A phenylalanine on an exposed β-strand marks this site on 4a-hydroxytetrahydrobiopterin dehydratase from Chromatiaceae. Its backbone is available for strand pairing, and its ring forms a hydrophobic patch with the neighbouring helix.

Target sequence: MRNESHKGESHEGPGWHGWTRRERPLRLERRLEFPDYEATRVFLEQAGELSEAMDVYPNLSFGRTYANLTIFADEDSGELTAQAQTFAERIEQLLG

Starting minibinder, 91 residues: QSEKRLVVVALEKSGEARFMWFPKSEEERAKAAYRELAKEKGVDVDPDIEIERAKAGIGDIRTQALKGADEVDPKHQNGIRIGLIEVEPKQ

Computed backbone of the complex, before any changes:
Amino acid sequence: MRNESHKGESHEGPGWHGWTRRERPLRLERRLEFPDYEATRVFLEQAGELSEAMDVYPNLSFGRTYANLTIFADEDSGELTAQAQTFAERIEQLLG
Amino acid sequence: QSEKRLVVVALEKSGEARFMWFPKSEEERAKAAYRELAKEKGVDVDPDIEIERAKAGIGDIRTQALKGADEVDPKHQNGIRIGLIEVEPKQ
Repeated sequence: MRNESHKGESHEGPGWHGWTRRERPLRLERRLEFPDYEATRVFLEQAGELSEAMDVYPNLSFGRTYANLTIFADEDSGELTAQAQTFAERIEQLLG
Repeated sequence: QSEKRLVVVALEKSGEARFMWFPKSEEERAKAAYRELAKEKGVDVDPDIEIERAKAGIGDIRTQALKGADEVDPKHQNGIRIGLIEVEPKQ
């Protein structure tokens, strides 16, 4: 369906804006920074609850005021699953 | 999707942490990652790597890592503690 002005026509990327798509291997990456330790803790707790609810477990690197999340493509299909992309969107919703 | 998971966790005295996930069926890959990380950080590895069990899910593990990263104990060689943890599938 390629055609222009269906409506506003200013579509950007997917709903997981702020994430970076990388190759080799295919993955989504997100770097987050927080004003303090408590904000980081709250986010990580919320992200962990989301992981358990959605069964999506990003690789994590974090410190007292930052977190890096990585979601890899599904090994069997070689693609980012709809569930992984939804997880990334839900993380953005947590951030506001 | 009811497959158990393994996570290699690195907790640094600085408060930094890393989590690397593997399916339970790839236990030897997880152990290899554990050993590689330990070698990189200069940490001695018990030949029989203990697989710990998560009781309260992974969200609690991340929270506890932030709370406990400043404490020194014998397992924090070179300021890092490395663990291999088995996590049950949700419900």

That phenylalanine is target F62. The binder's second strand lies alongside it, with binder A17 and F19 making backbone hydrogen bonds to target F62 and L60, respectively. The binder's second helix covers the adjoining surface with I58, R62, A65 and L66.

All structures and binding effects described here are computed, and none is measured. Each variant adds one binder mutation to the baseline, the best design so far.

## Variant 1: S14→R

S14→R is expected to leave the strength of the complex unchanged. The serine sits in a binder loop with no steady hold on the target, and arginine only grazes target R64. Nearby, binder E16 loses its hydrogen bond to target Y66 and binder R18 leaves target S61, at no apparent cost.

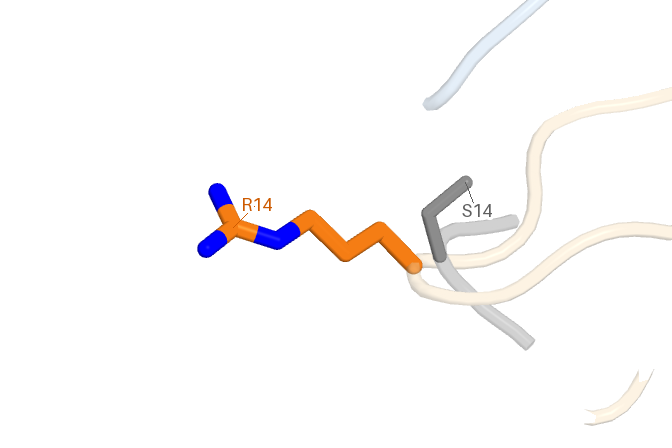
S14→R, with the old side chain gray and the new one orange; target residues, blue in the close-ups, are too distant to appear here. Each close-up shows one of several predicted models, with close polar atoms joined by dashes; the description keeps to bonds found in a majority of the models.

## Variant 2: S14→Y

S14→Y keeps predicted affinity at baseline. Tyrosine also just brushes target R64, while binder E16 stops resting against target Y66. This loop position seems too remote for a larger side chain to matter, and serine stays.

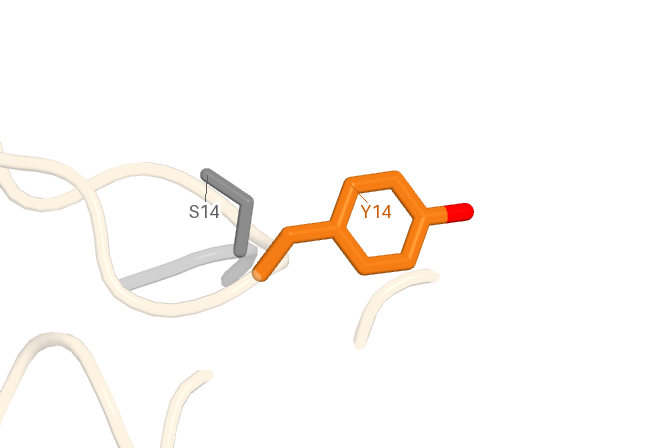
S14→Y, with no target residue near enough to draw.

## Variant 3: F19→V

F19→V is predicted to render the binder more potent at binding the target. The backbone hydrogen bond to target L60 survives, while the side chain's contact shifts from target F62 to L60. Valine is β-branched and favors strand geometry, so it plausibly suits this paired strand better than the bulky ring. This variant becomes the baseline.

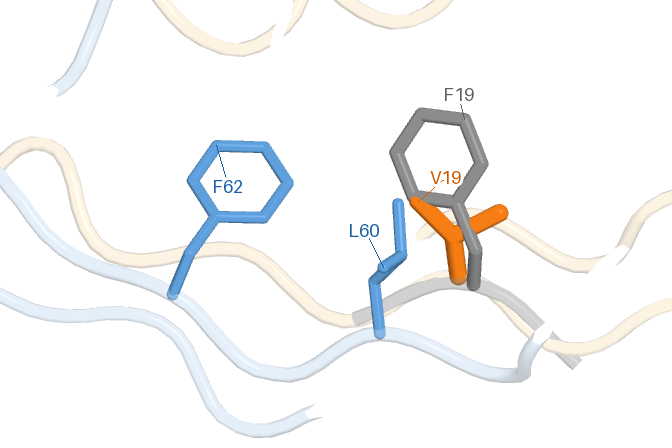
F19→V beside target L60 and F62.

## Variant 4: R18→T

In terms of modelled binding, R18→T puts the binder on par with the baseline. Arginine on the second strand lies against target S61, whereas threonine only skims L60 and S61. Binder E16 regains its packing with target Y66, which may compensate. Arginine is retained.

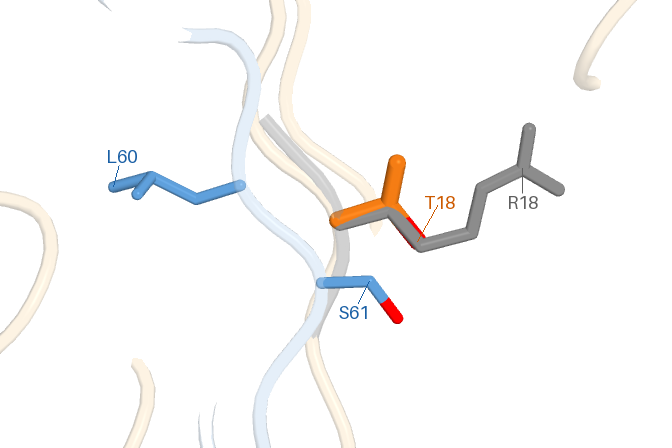
R18→T beside target L60 and S61.

## Variant 5: V19→I

Variant V19→I shows no change in computed affinity. Isoleucine keeps the hydrogen bond and packing with target L60, and with its extra carbon it also reaches F62. Either β-branched residue appears to serve, and the baseline keeps valine.

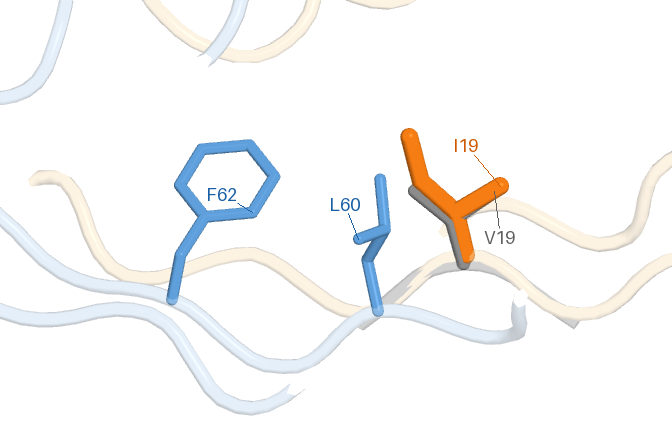
V19→I with target L60 and F62.

## Variant 6: L66→M

Carrying L66→M, the binder is predicted to bind no differently from the baseline. Leucine on the second helix already nestles among target Y37, R41, L44 and F62. Methionine keeps these and adds T40, but the cost of ordering a more flexible chain may cancel the benefit. Leucine stays.

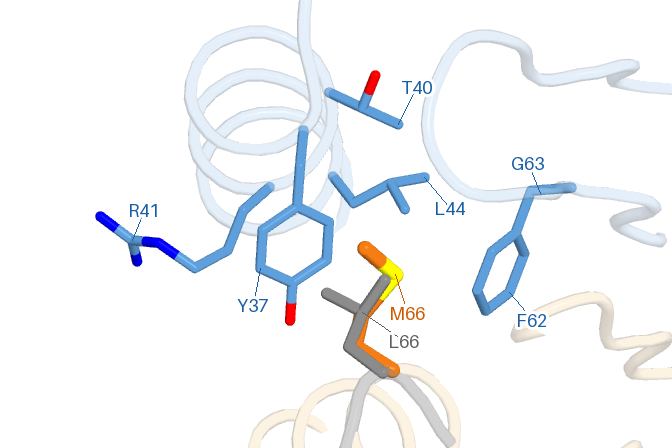
L66→M among target Y37, T40, R41, L44, F62 and G63.

## Variant 7: K90→Y

K90→Y is expected to weaken the complex. In this loop near the binder's C-terminus, both side chains lean on target E52. Lysine makes no salt bridge there, but its positive charge may still complement the glutamate in a way that neutral tyrosine cannot.

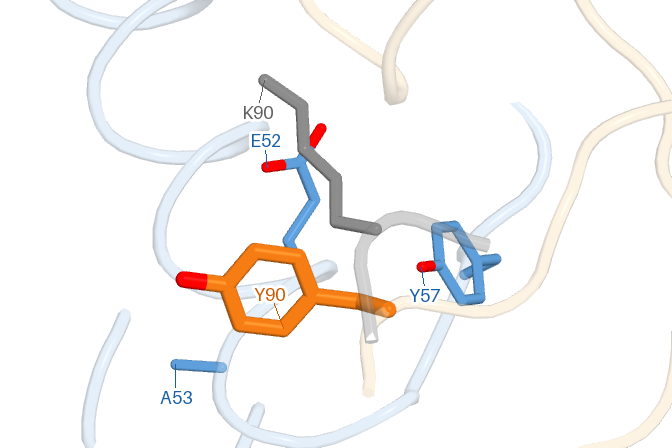
K90→Y near target E52, A53 and Y57.

## Variant 8: R5→V

Against the baseline, R5→V lowers predicted affinity. From the first strand, arginine forms a salt bridge with target D55 and lies along Y57. Valine loses the bridge and hardly reaches the ring, which probably explains the result. Binder W21 also trades its hydrogen bond with target N59 for one to the backbone of target P58.

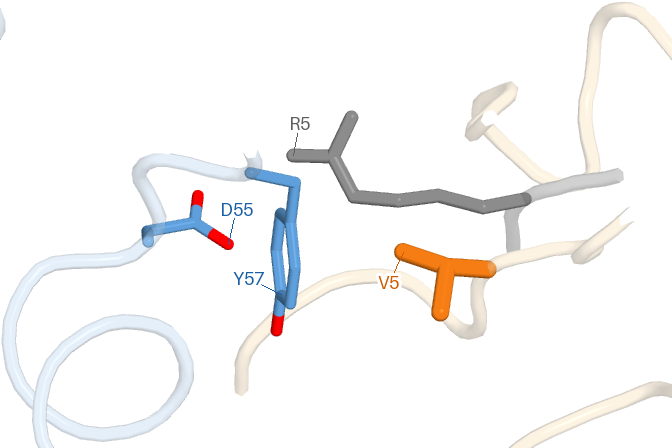
R5→V with target D55 and Y57.

## Variant 9: M20→R

M20→R is modelled as making the binder less potent at binding the target. Both side chains rest against target N59, but with arginine the neighbouring binder W21 loses its backbone hydrogen bond to that residue. A charged side chain here may unsettle this end of the second strand.

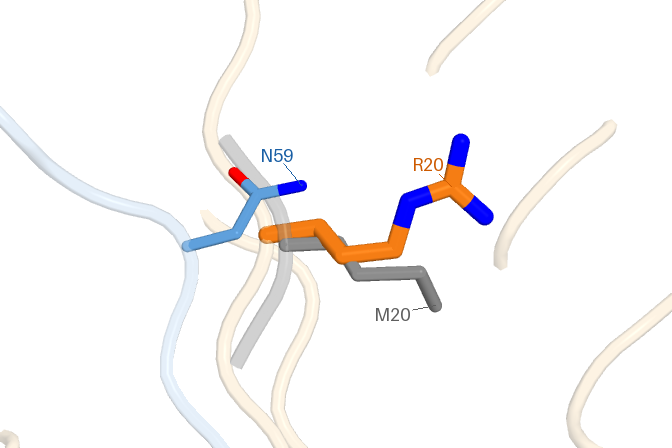
M20→R beside target N59.

## Variant 10: W21→L

For predicted binding, W21→L leaves the binder inferior to the baseline. Leucine still touches target Y57, as tryptophan does, but the backbone hydrogen bond to target N59 goes, and binder A65 parts from target F62. The substitution may disturb how the strand and helix sit together on the target.

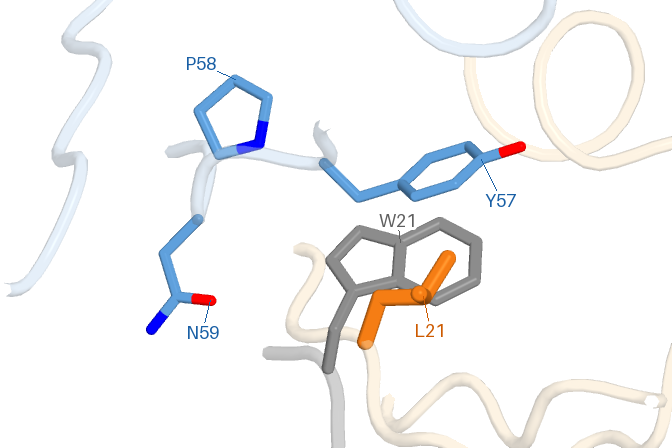
W21→L with target Y57, P58 and N59.

## Variant 11: M20→I

Variant M20→I gives no change in computed affinity. Isoleucine takes over the contact with target N59, and the rest of the interface holds. Set beside the arginine result, this suggests that the position prefers an uncharged, hydrophobic side chain. Methionine remains.

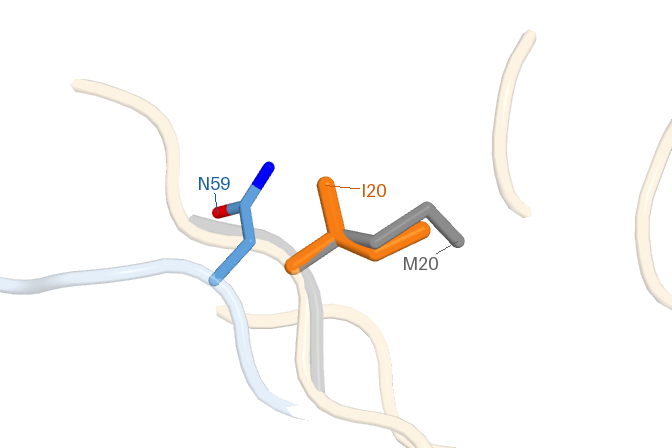
M20→I beside target N59.

## Variant 12: Q91→F

Carrying Q91→F, the design is predicted to be a weaker binder than the baseline. Neither terminal residue makes a lasting target contact, yet binder I58 and K90 both lose their packing against target E52. The effect looks indirect, perhaps a shift in how the binder is seated.

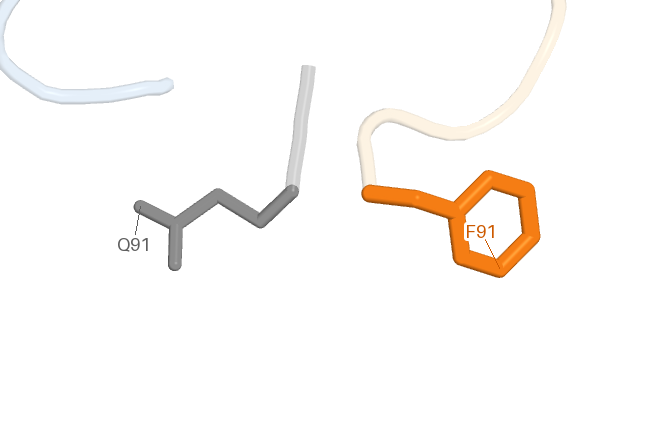
Q91→F, with the old binder laid onto the new pose and no target residue near enough to draw.

## Variant 13: A65→W

A65→W is expected to loosen the complex. Alanine's methyl group on the second helix fits against target F62. Tryptophan finds no steady contact at all, and binder L66 loses touch with target R41. The likely reading is that the space beside F62 is too small for an indole ring.

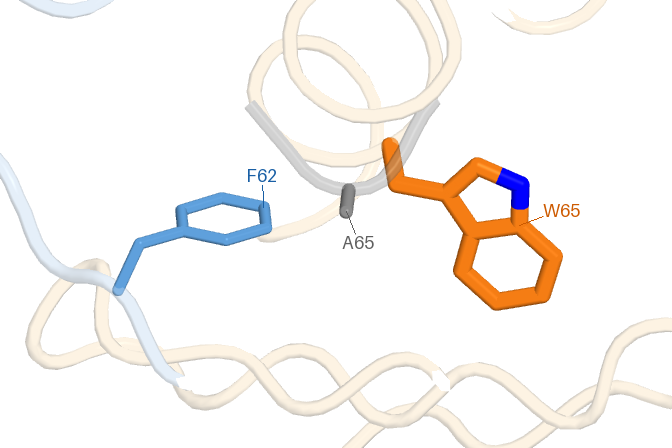
A65→W beside target F62.

## Variant 14: R62→V

R62→V holds modelled affinity at baseline. This second-helix arginine lies against target L44 and F62, and valine does the same, so the charge seems dispensable. Elsewhere, binder V19 reaches target F62, binder T63 hydrogen-bonds to target E45, and binder D70 forms a salt bridge with target R64. These bring no net gain, and arginine stays.

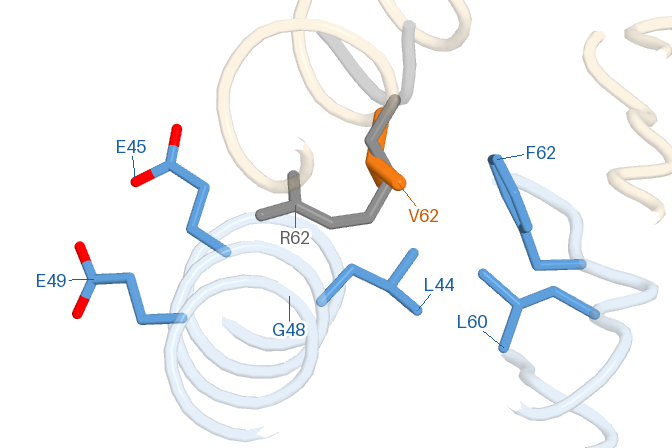
Binder R62→V among target L44, E45, G48, E49, L60 and F62.

## Variant 15: W21→T

W21→T is predicted to render the binder far more potent at binding the target. Threonine keeps the contact with target Y57 and gives up the backbone hydrogen bond to N59. Leucine does both too, with the opposite outcome, so these local contacts cannot explain the gain.

A small, β-branched residue may let the strand settle differently. Consistent with that, binder V19 shifts from target L60 to F62, and binder R62 gains a hydrogen bond to the backbone of target A47. The electrostatic changes are mixed: target E75 loses both an unfavorable approach by binder E26 and a salt bridge with binder R29, while binder D60 nears the like-charged target E45. The baseline now carries V19 and T21.

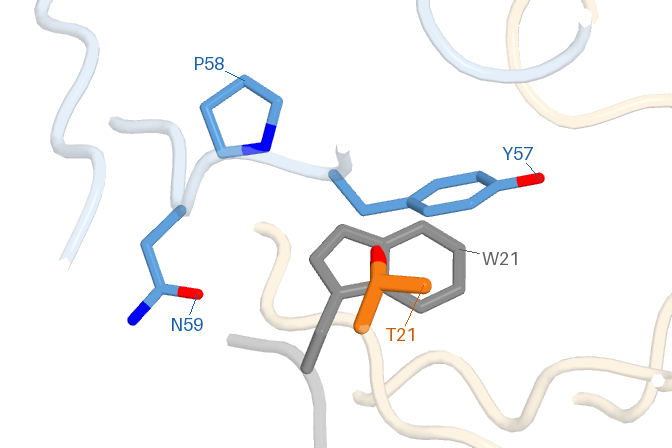
W21→T with target Y57, P58 and N59.

## Variant 16: R18→T with T21

In modelled binding, R18→T is on par with the new baseline. Threonine again replaces packing against target S61 with a light touch on L60 and S61, and binder R62 picks up target G48. The same outcome in two backgrounds suggests that arginine's length contributes little at position 18, though it is kept.

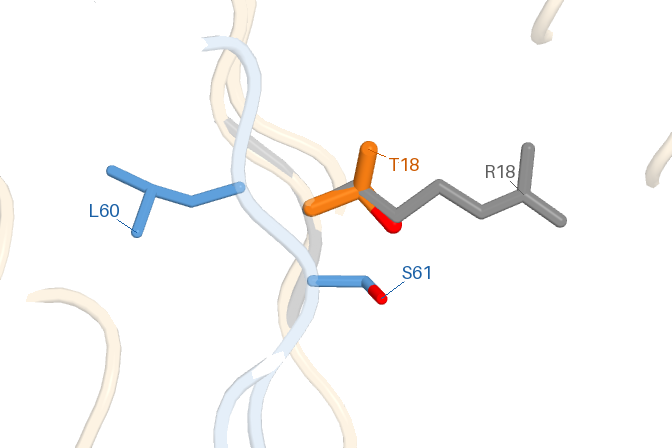
R18→T next to target L60 and S61.

## Variant 17: I58→L

Variant I58→L shows a large loss in computed affinity. Leucine preserves the backbone hydrogen bond to target E52 and the packing with E52 and Y57, and even adds G48. Further along the second helix, however, binder R62 loses its hydrogen bonds to target A47 and S51, and binder T63 leaves target L44. Moving the side chain's branch point may nudge the helix out of place.

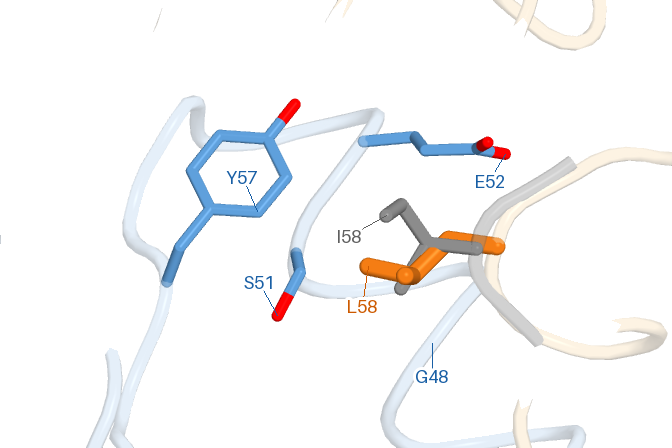
I58→L among target G48, S51, E52 and Y57.

## Variant 18: S2→K

With S2→K, the binder is expected to bind more weakly than the baseline. Serine in the N-terminal loop has no steady partner, whereas lysine hydrogen-bonds to the backbone of target E52. Other contacts appear, including the salt bridge from binder R29 to target E75. Binder E16 loses its hydrogen bond to target Y66, but that loss is tolerated in S14→R, so the contacts leave this result unexplained.

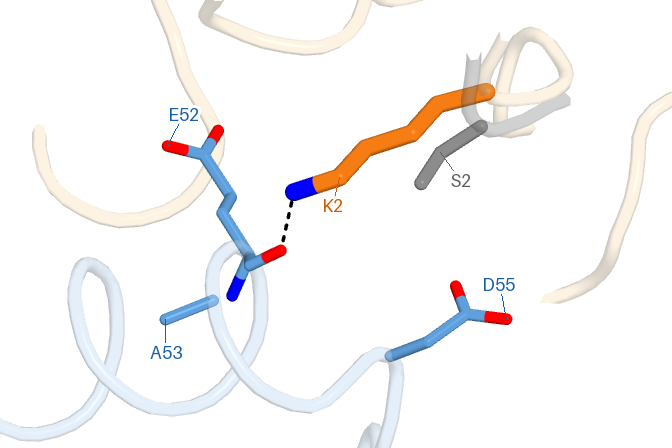
S2→K near target E52, A53 and D55.

## Variant 19: R62→Y

R62→Y is expected to strengthen the complex. In this baseline, arginine touches target L60 and hydrogen-bonds to target S51 and the A47 backbone. Tyrosine gives up those bonds and lies across target L44, G48 and L60. Glycine leaves a flat opening on a helix, which a ring may cover better than flexible arginine or short valine. The gain comes despite binder T63 leaving target L44 and binder K90 leaving target E52, and the mutation is kept.

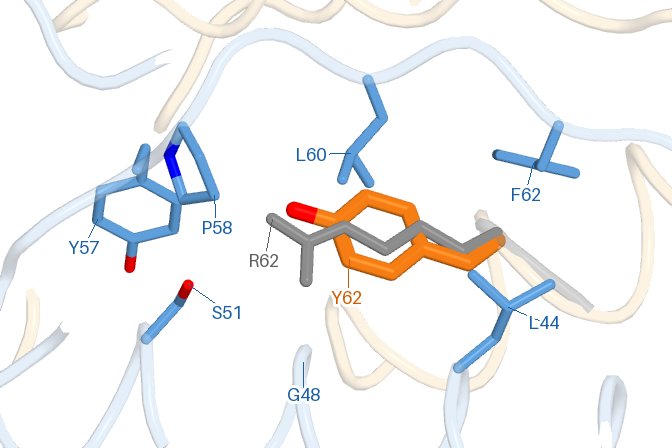
Binder R62→Y among target L44, G48, S51, Y57, L60 and F62.

## What this target wants

The best design carries F19→V, W21→T and R62→Y. It is predicted to bind far better than the start, and its interface is modelled with confidence.

Final sequence: QSEKRLVVVALEKSGEARVMTFPKSEEERAKAAYRELAKEKGVDVDPDIEIERAKAGIGDIYTQALKGADEVDPKHQNGIRIGLIEVEPKQ

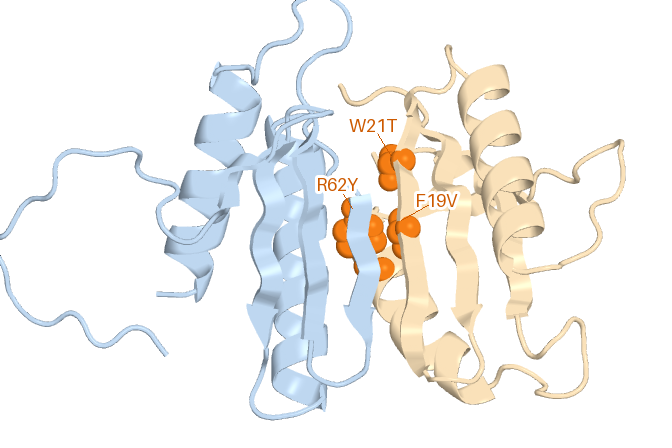
The final complex, with the target pale blue, the binder pale orange and the side chains that differ from the start as orange spheres.

The predictions favor a binder strand that pairs with target F62 and L60 through the backbone at positions 17 and 19. Along that strand they prefer valine or isoleucine at 19, methionine or isoleucine over arginine at 20, and threonine at 21 against target Y57. Simply shrinking the tryptophan at 21 is not enough, since leucine fares worse.

On the binder's second helix, they favor isoleucine at 58 against target E52 and Y57, tyrosine at 62 over target L44, G48 and L60, a small alanine at 65 beside target F62, and leucine or methionine at 66. At the rim, they favor positive side chains near the target's acids, with binder R5 at target D55 and binder K90 near target E52, although the latter contact is absent from the final model. Binder positions 14 and 18 tolerate the substitutions tried.

The predictions argue most strongly against leucine at binder position 58, and also against tryptophan at 65, valine at 5, aromatics at 90 or 91, and lysine at 2. Extra contacts alone do not reliably improve predicted binding here; what seems to count is a set of side chains that lets the strand and helix sit on the target together.